The target is FabZ, the 3-hydroxyacyl-[acyl-carrier-protein] dehydratase of bacterial fatty acid synthesis. Its binding site combines a largely hydrophobic helix, a neighbouring strand and several loops.

Target sequence: MLDIKKIKEILPHRYPFLLVDRVISVEEGKKVTAIKNVTANEEFFNGHFPEYPVMPGVLIVEALAQTSGIAMMQSEANKGKIGLFAGIDGCRFKRQVVPGDQLLLEAEITRMRGAIAKAKVKATVEGDLVCEAEIMFALSDLPK

Starting minibinder, 76 residues: GGEEFKKLLEKIREAFEKFKKNPTKENLEEFLKAVLEFLRKFPLEFYFDFDEETRKVAKEIISAITYAYYVYIANN

Structure prediction before any mutation:
Amino acid sequence: MLDIKKIKEILPHRYPFLLVDRVISVEEGKKVTAIKNVTANEEFFNGHFPEYPVMPGVLIVEALAQTSGIAMMQSEANKGKIGLFAGIDGCRFKRQVVPGDQLLLEAEITRMRGAIAKAKVKATVEGDLVCEAEIMFALSDLPK
Amino acid sequence: GGEEFKKLLEKIREAFEKFKKNPTKENLEEFLKAVLEFLRKFPLEFYFDFDEETRKVAKEIISAITYAYYVYIANN
Repeated sequence: MLDIKKIKEILPHRYPFLLVDRVISVEEGKKVTAIKNVTANEEFFNGHFPEYPVMPGVLIVEALAQTSGIAMMQSEANKGKIGLFAGIDGCRFKRQVVPGDQLLLEAEITRMRGAIAKAKVKATVEGDLVCEAEIMFALSDLPK
Repeated sequence: GGEEFKKLLEKIREAFEKFKKNPTKENLEEFLKAVLEFLRKFPLEFYFDFDEETRKVAKEIISAITYAYYVYIANN
């Protein structure tokens, strides 16, 4: 269980692009389950379909990437490194996300080899599949 | 379309390069605003798999956001 204060110690992201509100579980094998409450006040709804706000798909992927970042940081070996988004495969969107939805964000690190990490990711709302994908990250030292 | 898409994407790239050269709070905010403006007009949301161009743009934007925040923290 990680609250927003702990999440901010792990992730560098801030307003308006910090998209993980709470980590609800951390499991052996570097699987992280987190939530994002999608509200009417999200900056990315400003002008994004004035009559029907819909969360951009790229930002759903961003939320999953941030969850993967938290999962990667569960390993002491990755302390002092960052995971930069390097690719995405099998990305499927099944449902729109709107104000009032709570995203359940799941990320499992499936491969960590050299400078490359892979995560299997899934987002759901009330049990409905929203997005699933495999994300690849390039592991790097922190910028100077 | 194509002209406005390229123009707004180039605005993101220019703001990102400016931020990397001088990682101030003001330049970070300019970059993030350019990203929001792009996503507001081109949300890249689909019930489908991303096509090749969309995957390339999504990769560019997502990695740039993360990198910008790390660079900002490292310099401020």

The binder meets this site mainly through its second and third helices. Every swap is made in the binder, and each design is built on and compared with the best design so far. All structures and binding effects described here, however plausible, are computed predictions rather than measurements.

Problem: Should leucine in place of Ile73 go into the affinity-maturation round?

Solution: It is optional; predicted binding seems unaffected. Ile73, in the third helix, rests against target Pro12, whereas leucine only grazes it. That contact appears to contribute little, and isoleucine stays.

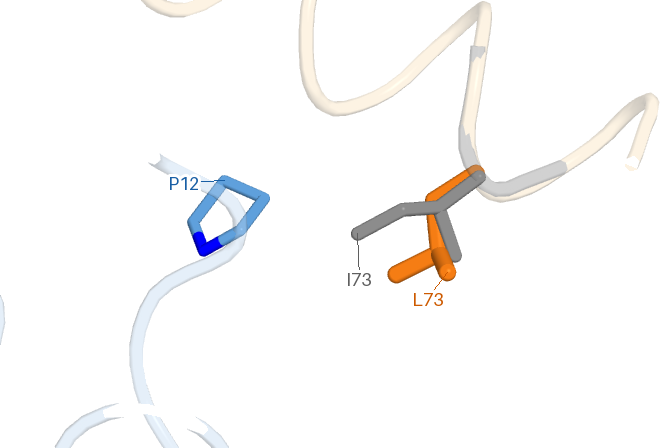
Leucine (orange) in place of Ile73 (gray), beside target Pro12 (blue). In every panel, a dashed line is a polar contact in that particular model; the description keeps to bonds found in a majority of the models.

Problem: Is this binder improved by threonine in place of Tyr69?

Solution: It appears not; predicted binding worsens sharply. From the third helix, Tyr69 lies against target Pro12, His13, Arg14 and Phe17 and hydrogen-bonds to the backbone of Arg14 and Tyr15. Threonine is probably too short to do the same, although the variant cannot be placed reliably on the target.

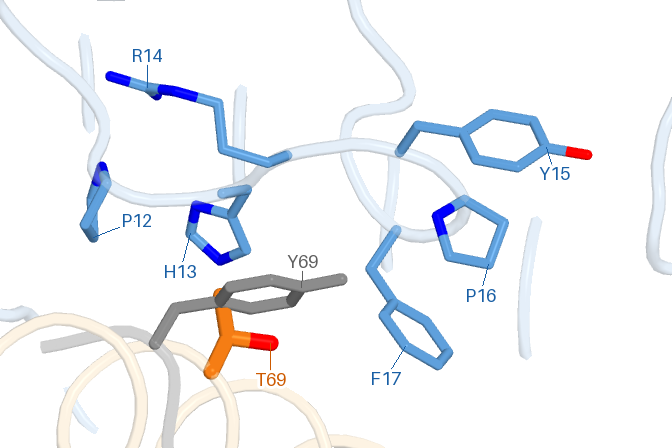
Threonine in place of Tyr69, with the target loop from Pro12 to Phe17.

Problem: Is binding preserved with leucine in place of Arg55, lysine in place of Ile62 and phenylalanine in place of Tyr67?

Solution: No, it is predicted to fall steeply. Originally, these third-helix residues all touch the target: Arg55 at Ile88, Ile62 at Val58, Val61, Glu62 and Phe85, and Tyr67 at Leu84 and Pro143. Burying lysine's charge among mostly nonpolar neighbours is a plausible cost, but the variant's pose is uncertain and no swap is isolated.

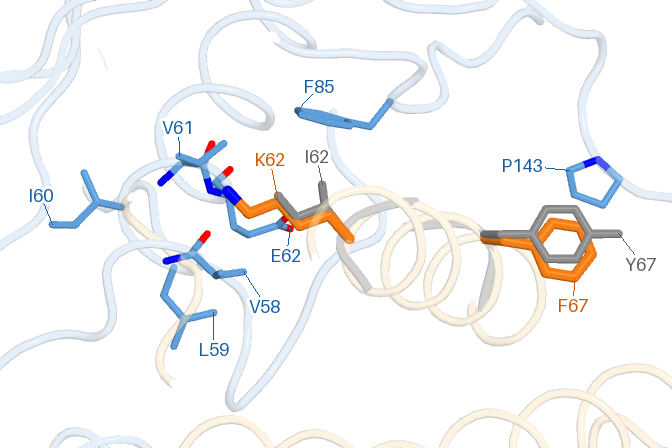
Lys62 and Phe67 overlaid on the earlier pose, near target Val58, Val61, Phe85 and Pro143.

Problem: Is the design with phenylalanine in place of Leu36, methionine in place of Arg40 and aspartate in place of Asn75 an upgrade or a downgrade?

Solution: A large downgrade in predicted binding. In the second helix, Leu36 contacts target Phe17, Glu43 and Phe44, and Arg40 meets target Asn46 and Gly47; the third helix's Asn75 merely brushes target Lys144. Phenylalanine might crowd leucine's space, but no dependable structure emerges to show which swap is responsible.

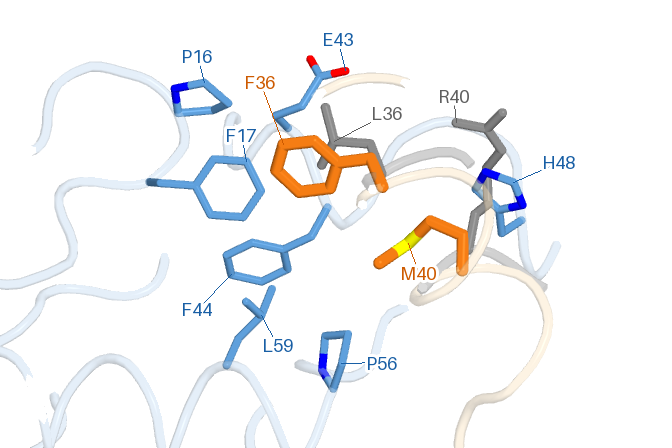
The swaps to Phe36 and Met40, near target Phe17, Glu43, Phe44 and His48.

Problem: Is the binder worse with aspartate in place of Tyr47, tryptophan in place of Asp49 and glutamate in place of Tyr69?

Solution: Yes, it is expected to bind worse. Glu69 still hydrogen-bonds to the target loop's backbone but no longer packs against target Arg14 and Phe17, suggesting that the aromatic ring matters. Binder positions 47 and 49 also lose their faint contacts, so the cost may be shared.

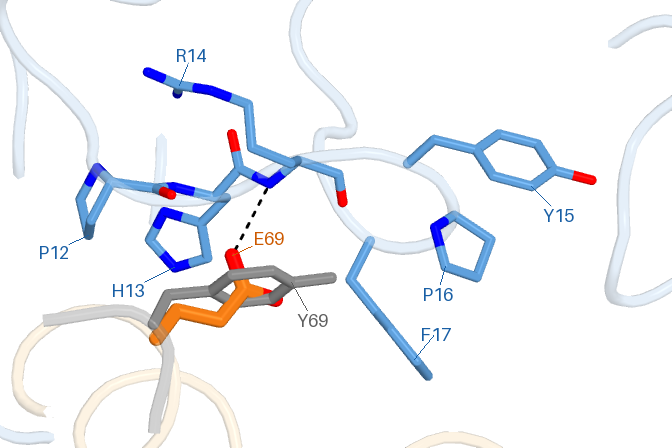
Glutamate in place of Tyr69, with target Pro12 through Phe17.

Problem: Does proline in place of Phe46 enhance affinity over the best design so far?

Solution: Yes, predicted affinity is enhanced. Neither residue, late in the second helix, touches the target consistently, so the contacts do not explain the gain. Proline restricts the backbone and might alter the local shape. This swap is carried forward.

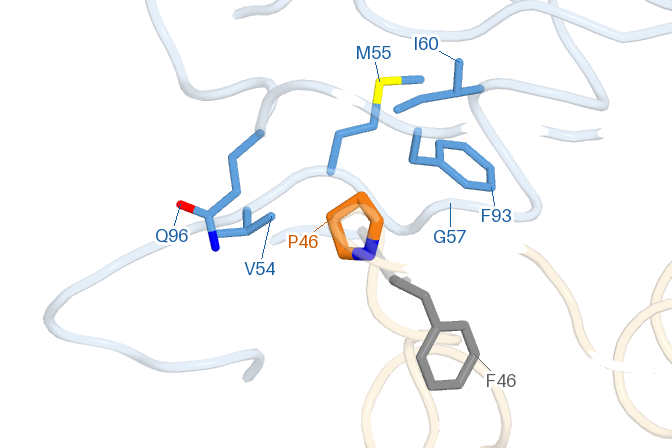
Proline in place of Phe46, near target Val54, Gly57 and Phe93.

Problem: Should methionine in place of Arg55 go into the affinity-maturation round?

Solution: It is optional; computed binding hardly moves. Both side chains lean on target Ile88, which suggests that this contact needs no charge. Binder Ser63 gains a hydrogen bond to the backbone of target Phe85 without evident benefit, and arginine stays.

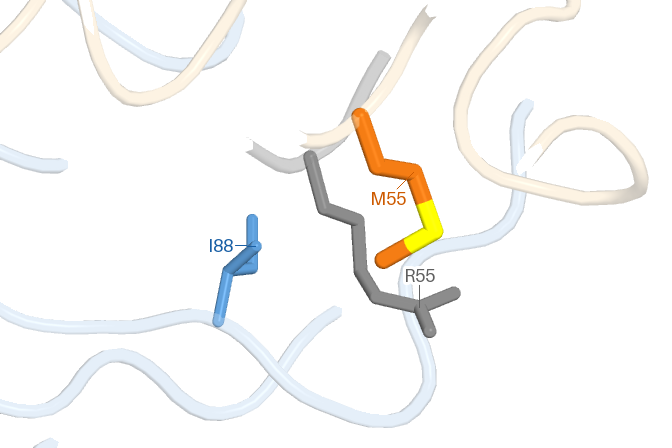
Methionine in place of Arg55, beside target Ile88.

Problem: Is this binder improved by isoleucine in place of Leu39?

Solution: It appears not; predicted binding stays level. Leu39, in the second helix, sits against target Val58 and Leu59. Isoleucine keeps both and adds target Pro56, so this hydrophobic patch seems to accept either isomer. Leucine is retained.

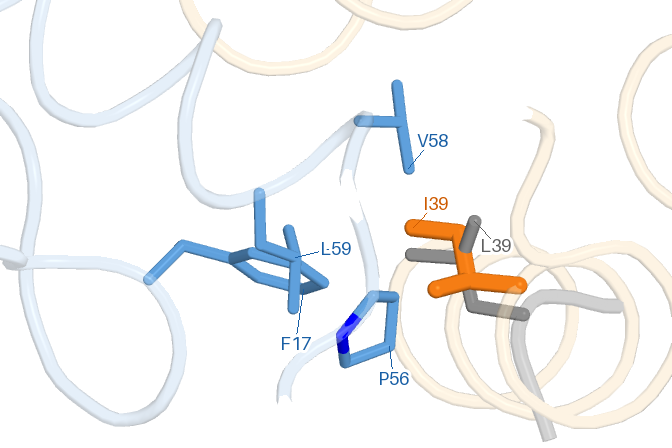
Isoleucine in place of Leu39, with target Pro56, Val58 and Leu59.

Problem: Is binding preserved with phenylalanine in place of Tyr47, phenylalanine in place of Lys59 and asparagine in place of Ile62?

Solution: No, modelled binding is reduced. Phe59 lies along the target strand but lacks lysine's hydrogen bond to the backbone of target Ala86. Polar Asn62 keeps target Phe85 while losing Val58 and Val61. Either loss could matter; binder position 47 makes no lasting contact before or after.

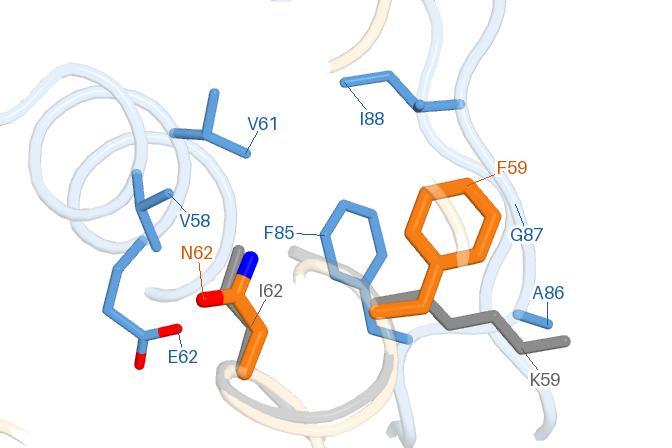
The swaps to Asn62 and Phe59, near target Val58, Val61, Phe85 and Ala86.

Problem: Is glutamate in place of Asp49 an upgrade or a downgrade?

Solution: Neither; the prediction is a sideways move. Asp49, in the loop between the two contacting helices, touches target Arg92. Glutamate keeps the charge but only skims target Cys91 and Arg92, so close packing here seems dispensable. Aspartate stays.

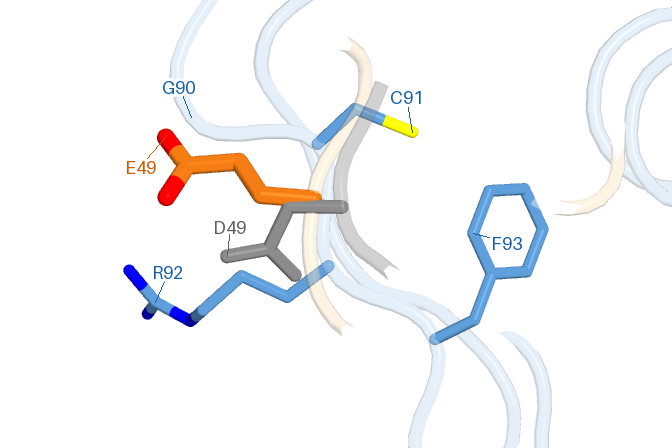
Glutamate in place of Asp49, beside target Cys91 and Arg92.

Problem: Is the binder worse with tyrosine in place of Arg40?

Solution: Yes, it is predicted to bind worse. Arginine forms a salt bridge with target Glu43 and a hydrogen bond to the backbone of Asn46. Tyrosine instead hydrogen-bonds to target Glu43 and presses against Phe44 and Gly47. Its rigid ring may fit this partly polar spot poorly.

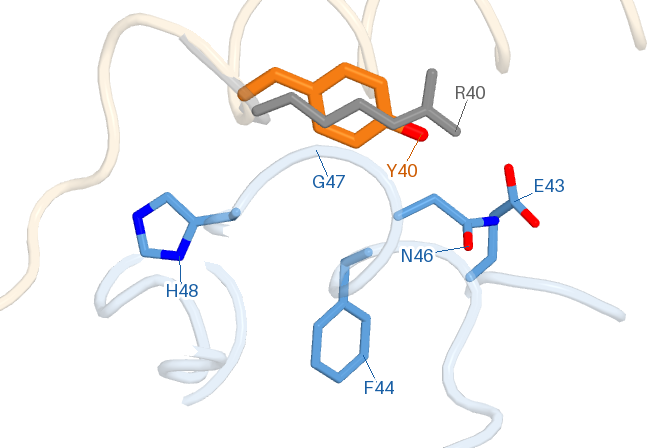
Tyrosine in place of Arg40, with target Glu43, Phe44, Asn46 and Gly47.

Problem: Is affinity enhanced by alanine in place of Pro43, tryptophan in place of Pro46 and serine in place of Asp51?

Solution: Yes, computed affinity is enhanced. Trp46 reaches target Gly57 and Val58, where proline makes no steady contact. Ala43 keeps target Pro56 but loses a backbone hydrogen bond to Gly57, and binder position 51 stays off the interface. Binder Tyr47 gains a hydrogen bond to the backbone of target Met55, while binder Arg40 loses its salt bridge and Lys59 its hydrogen bond. Added nonpolar packing may outweigh the losses, but no single swap can take the credit. All three are carried forward.

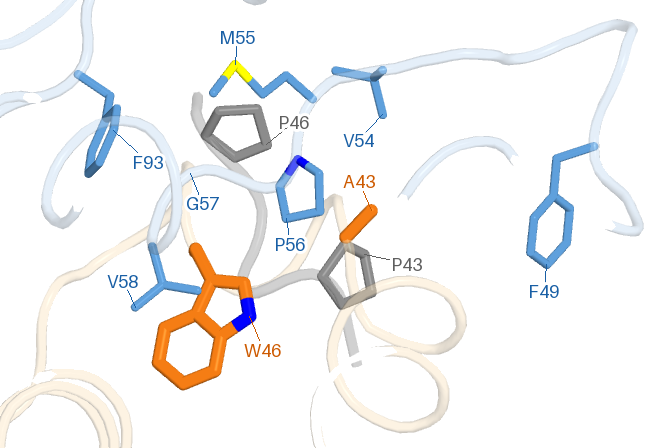
The swaps to Ala43 and Trp46, near target Pro56, Gly57 and Val58.

Problem: Should glycine in place of Tyr69 go into the affinity-maturation round?

Solution: No; it is predicted to undermine binding severely. With no side chain, glycine loses tyrosine's hydrogen bonds and keeps only a glancing contact with target Pro12. As with threonine, the result points to Tyr69 as an anchor.

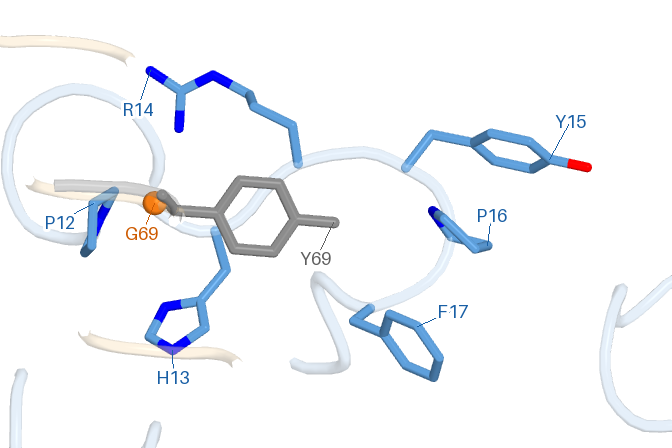
Glycine in place of Tyr69, with target Pro12 through Phe17.

Problem: Is this binder improved by threonine in place of Arg40?

Solution: It appears not; modelled binding is about the same. Arginine now hydrogen-bonds to the backbone of target Glu43 and Asn46 and contacts Phe44, Asn46 and His48. Threonine keeps only target His48. Those bonds thus seem expendable here, and tyrosine's earlier penalty may reflect its bulk. Arginine stays.

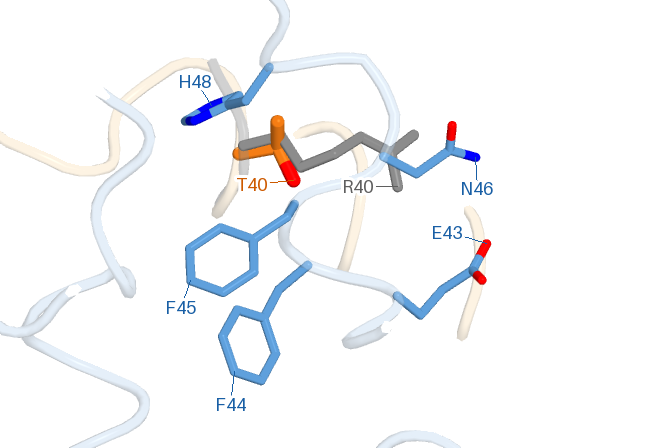
Threonine in place of Arg40, near target Glu43, Asn46 and His48.

Problem: Is binding preserved with phenylalanine in place of Trp46, glutamate in place of Arg55 and proline in place of Ile73?

Solution: No, predicted binding is reduced. Phe46 and Glu55 keep their predecessors' partners, but Pro73 leaves target Pro12, and binder Thr66, Tyr67 and Tyr70 lose packing against target His13, Leu84 and Pro143, respectively. Proline may distort the end of the third helix, though the other swaps could contribute.

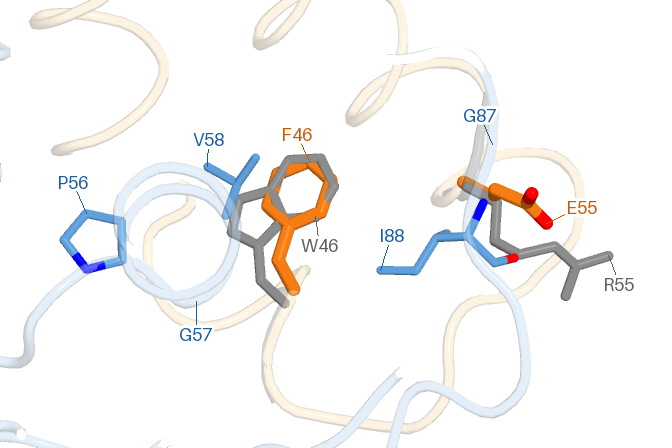
The swaps to Phe46 and Glu55, with target Gly57, Val58 and Ile88.

Problem: Is tryptophan in place of Phe50 an upgrade or a downgrade?

Solution: An upgrade in predicted binding. From the binder's loop, Phe50 touches target Ile88, Cys91 and Phe93. Tryptophan holds these and extends to target Val58 and Val61, probably filling the hydrophobic hollow more completely. Although binder Ile62 loses contact with target Glu62, this becomes the best design so far.

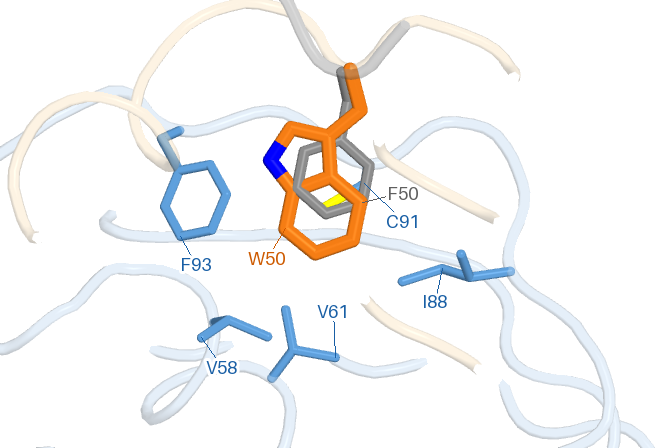
Tryptophan in place of Phe50, among target Val58, Val61, Ile88, Cys91 and Phe93.

Problem: Is the binder worse with glycine in place of Ala43, glycine in place of Lys59 and threonine in place of Tyr70?

Solution: Yes, it is expected to bind worse. Gly43 scarcely reaches target Pro56, Gly59 gives up firm contact with target Phe85 and Ala86, and Thr70 loses target Leu142 while keeping Pro12, Ile82 and Pro143. Every swap removes packing surface, and the glycines may also loosen their helices.

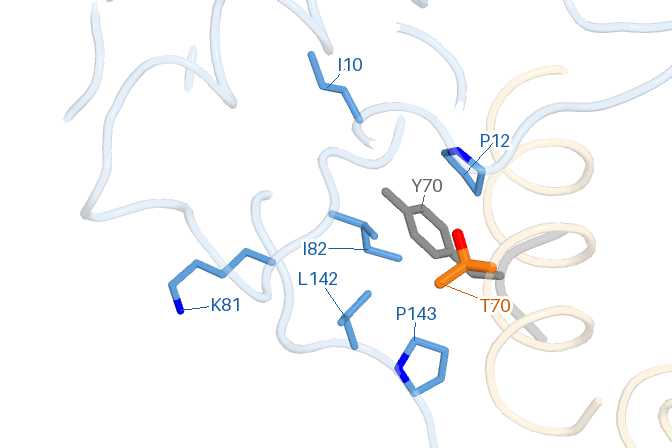
Threonine in place of Tyr70, near target Pro12, Ile82, Leu142 and Pro143.

Problem: Is affinity enhanced by leucine in place of Ala58, methionine in place of Ile62 and serine in place of Tyr69?

Solution: No, predicted affinity is diminished. Leu58 meets target Val58 more firmly than alanine does, and Met62 adds target Glu62 to isoleucine's partners. Ser69, however, keeps only target Pro12 and loses the hydrogen bonds, which probably outweighs the extra packing.

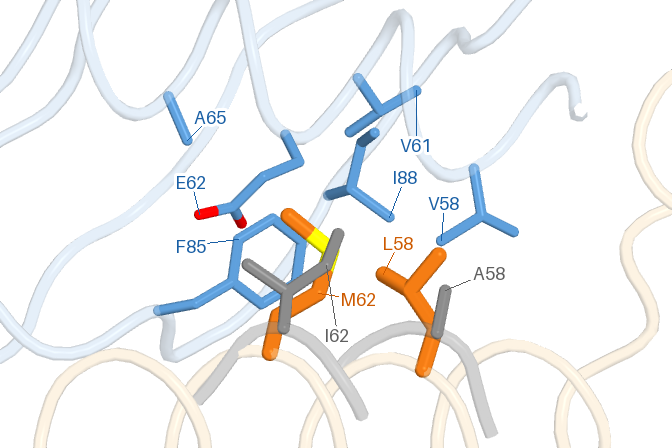
The swaps to Met62 and Leu58, with target Val58, Val61, Glu62 and Phe85.

Problem: Should isoleucine in place of Leu39, now alongside both tryptophans, go into the affinity-maturation round?

Solution: It is optional; predicted binding again seems unaffected. Both isomers contact target Pro56, Val58 and Leu59, and binder Tyr47 loses its contact with target Arg95 at no apparent cost. Leucine stays.

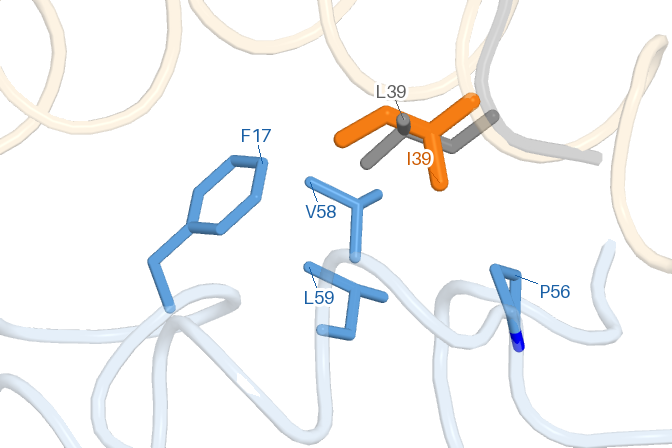
Isoleucine in place of Leu39, near target Phe17, Pro56, Val58 and Leu59.

The best design overall carries alanine in place of Pro43, tryptophan in place of both Phe46 and Phe50, and serine in place of Asp51. It is predicted to bind far better than the start, with a confidently modelled interface.

Final sequence: GGEEFKKLLEKIREAFEKFKKNPTKENLEEFLKAVLEFLRKFALEWYFDWSEETRKVAKEIISAITYAYYVYIANN

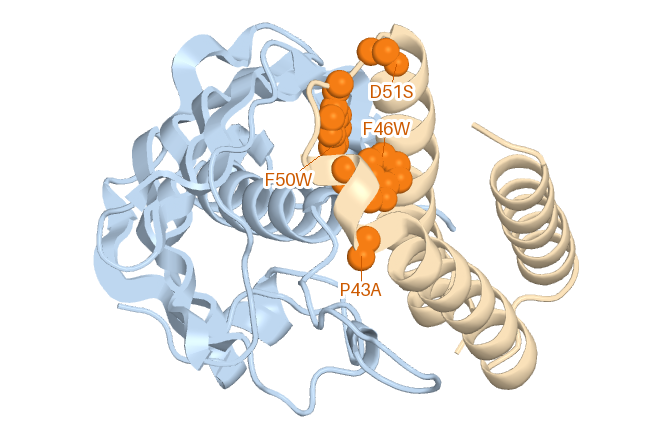
The final complex, with the target pale blue, the binder pale orange and the changed side chains as orange spheres.

For this target, the predictions favor a broad hydrophobic surface reinforced by hydrogen bonds to the target's backbone. The clearest requirement is binder Tyr69, whose ring and hydroxyl suit the target loop from Pro12 to Phe17. Binder position 50 does better with tryptophan than phenylalanine, spanning target Val58, Val61, Ile88, Cys91 and Phe93. Binder Trp46 is supported as part of a group with Ala43 and Ser51, and its neighbour Tyr47 ends up hydrogen-bonded to the backbone of target Met55 and Val97.

Elsewhere on the binder, the predictions favor keeping aliphatic side chains at positions 36, 39 and 62, although the evidence for 36 and 62 comes from combined swaps. Position 40 accepts arginine or threonine, 49 either acid, 55 arginine or methionine, and 73 isoleucine or leucine. The predictions argue against shrinking Tyr69 or putting tyrosine at 40 and, less certainly, against polar residues at 62, glycines in the contacting helices and proline at 73.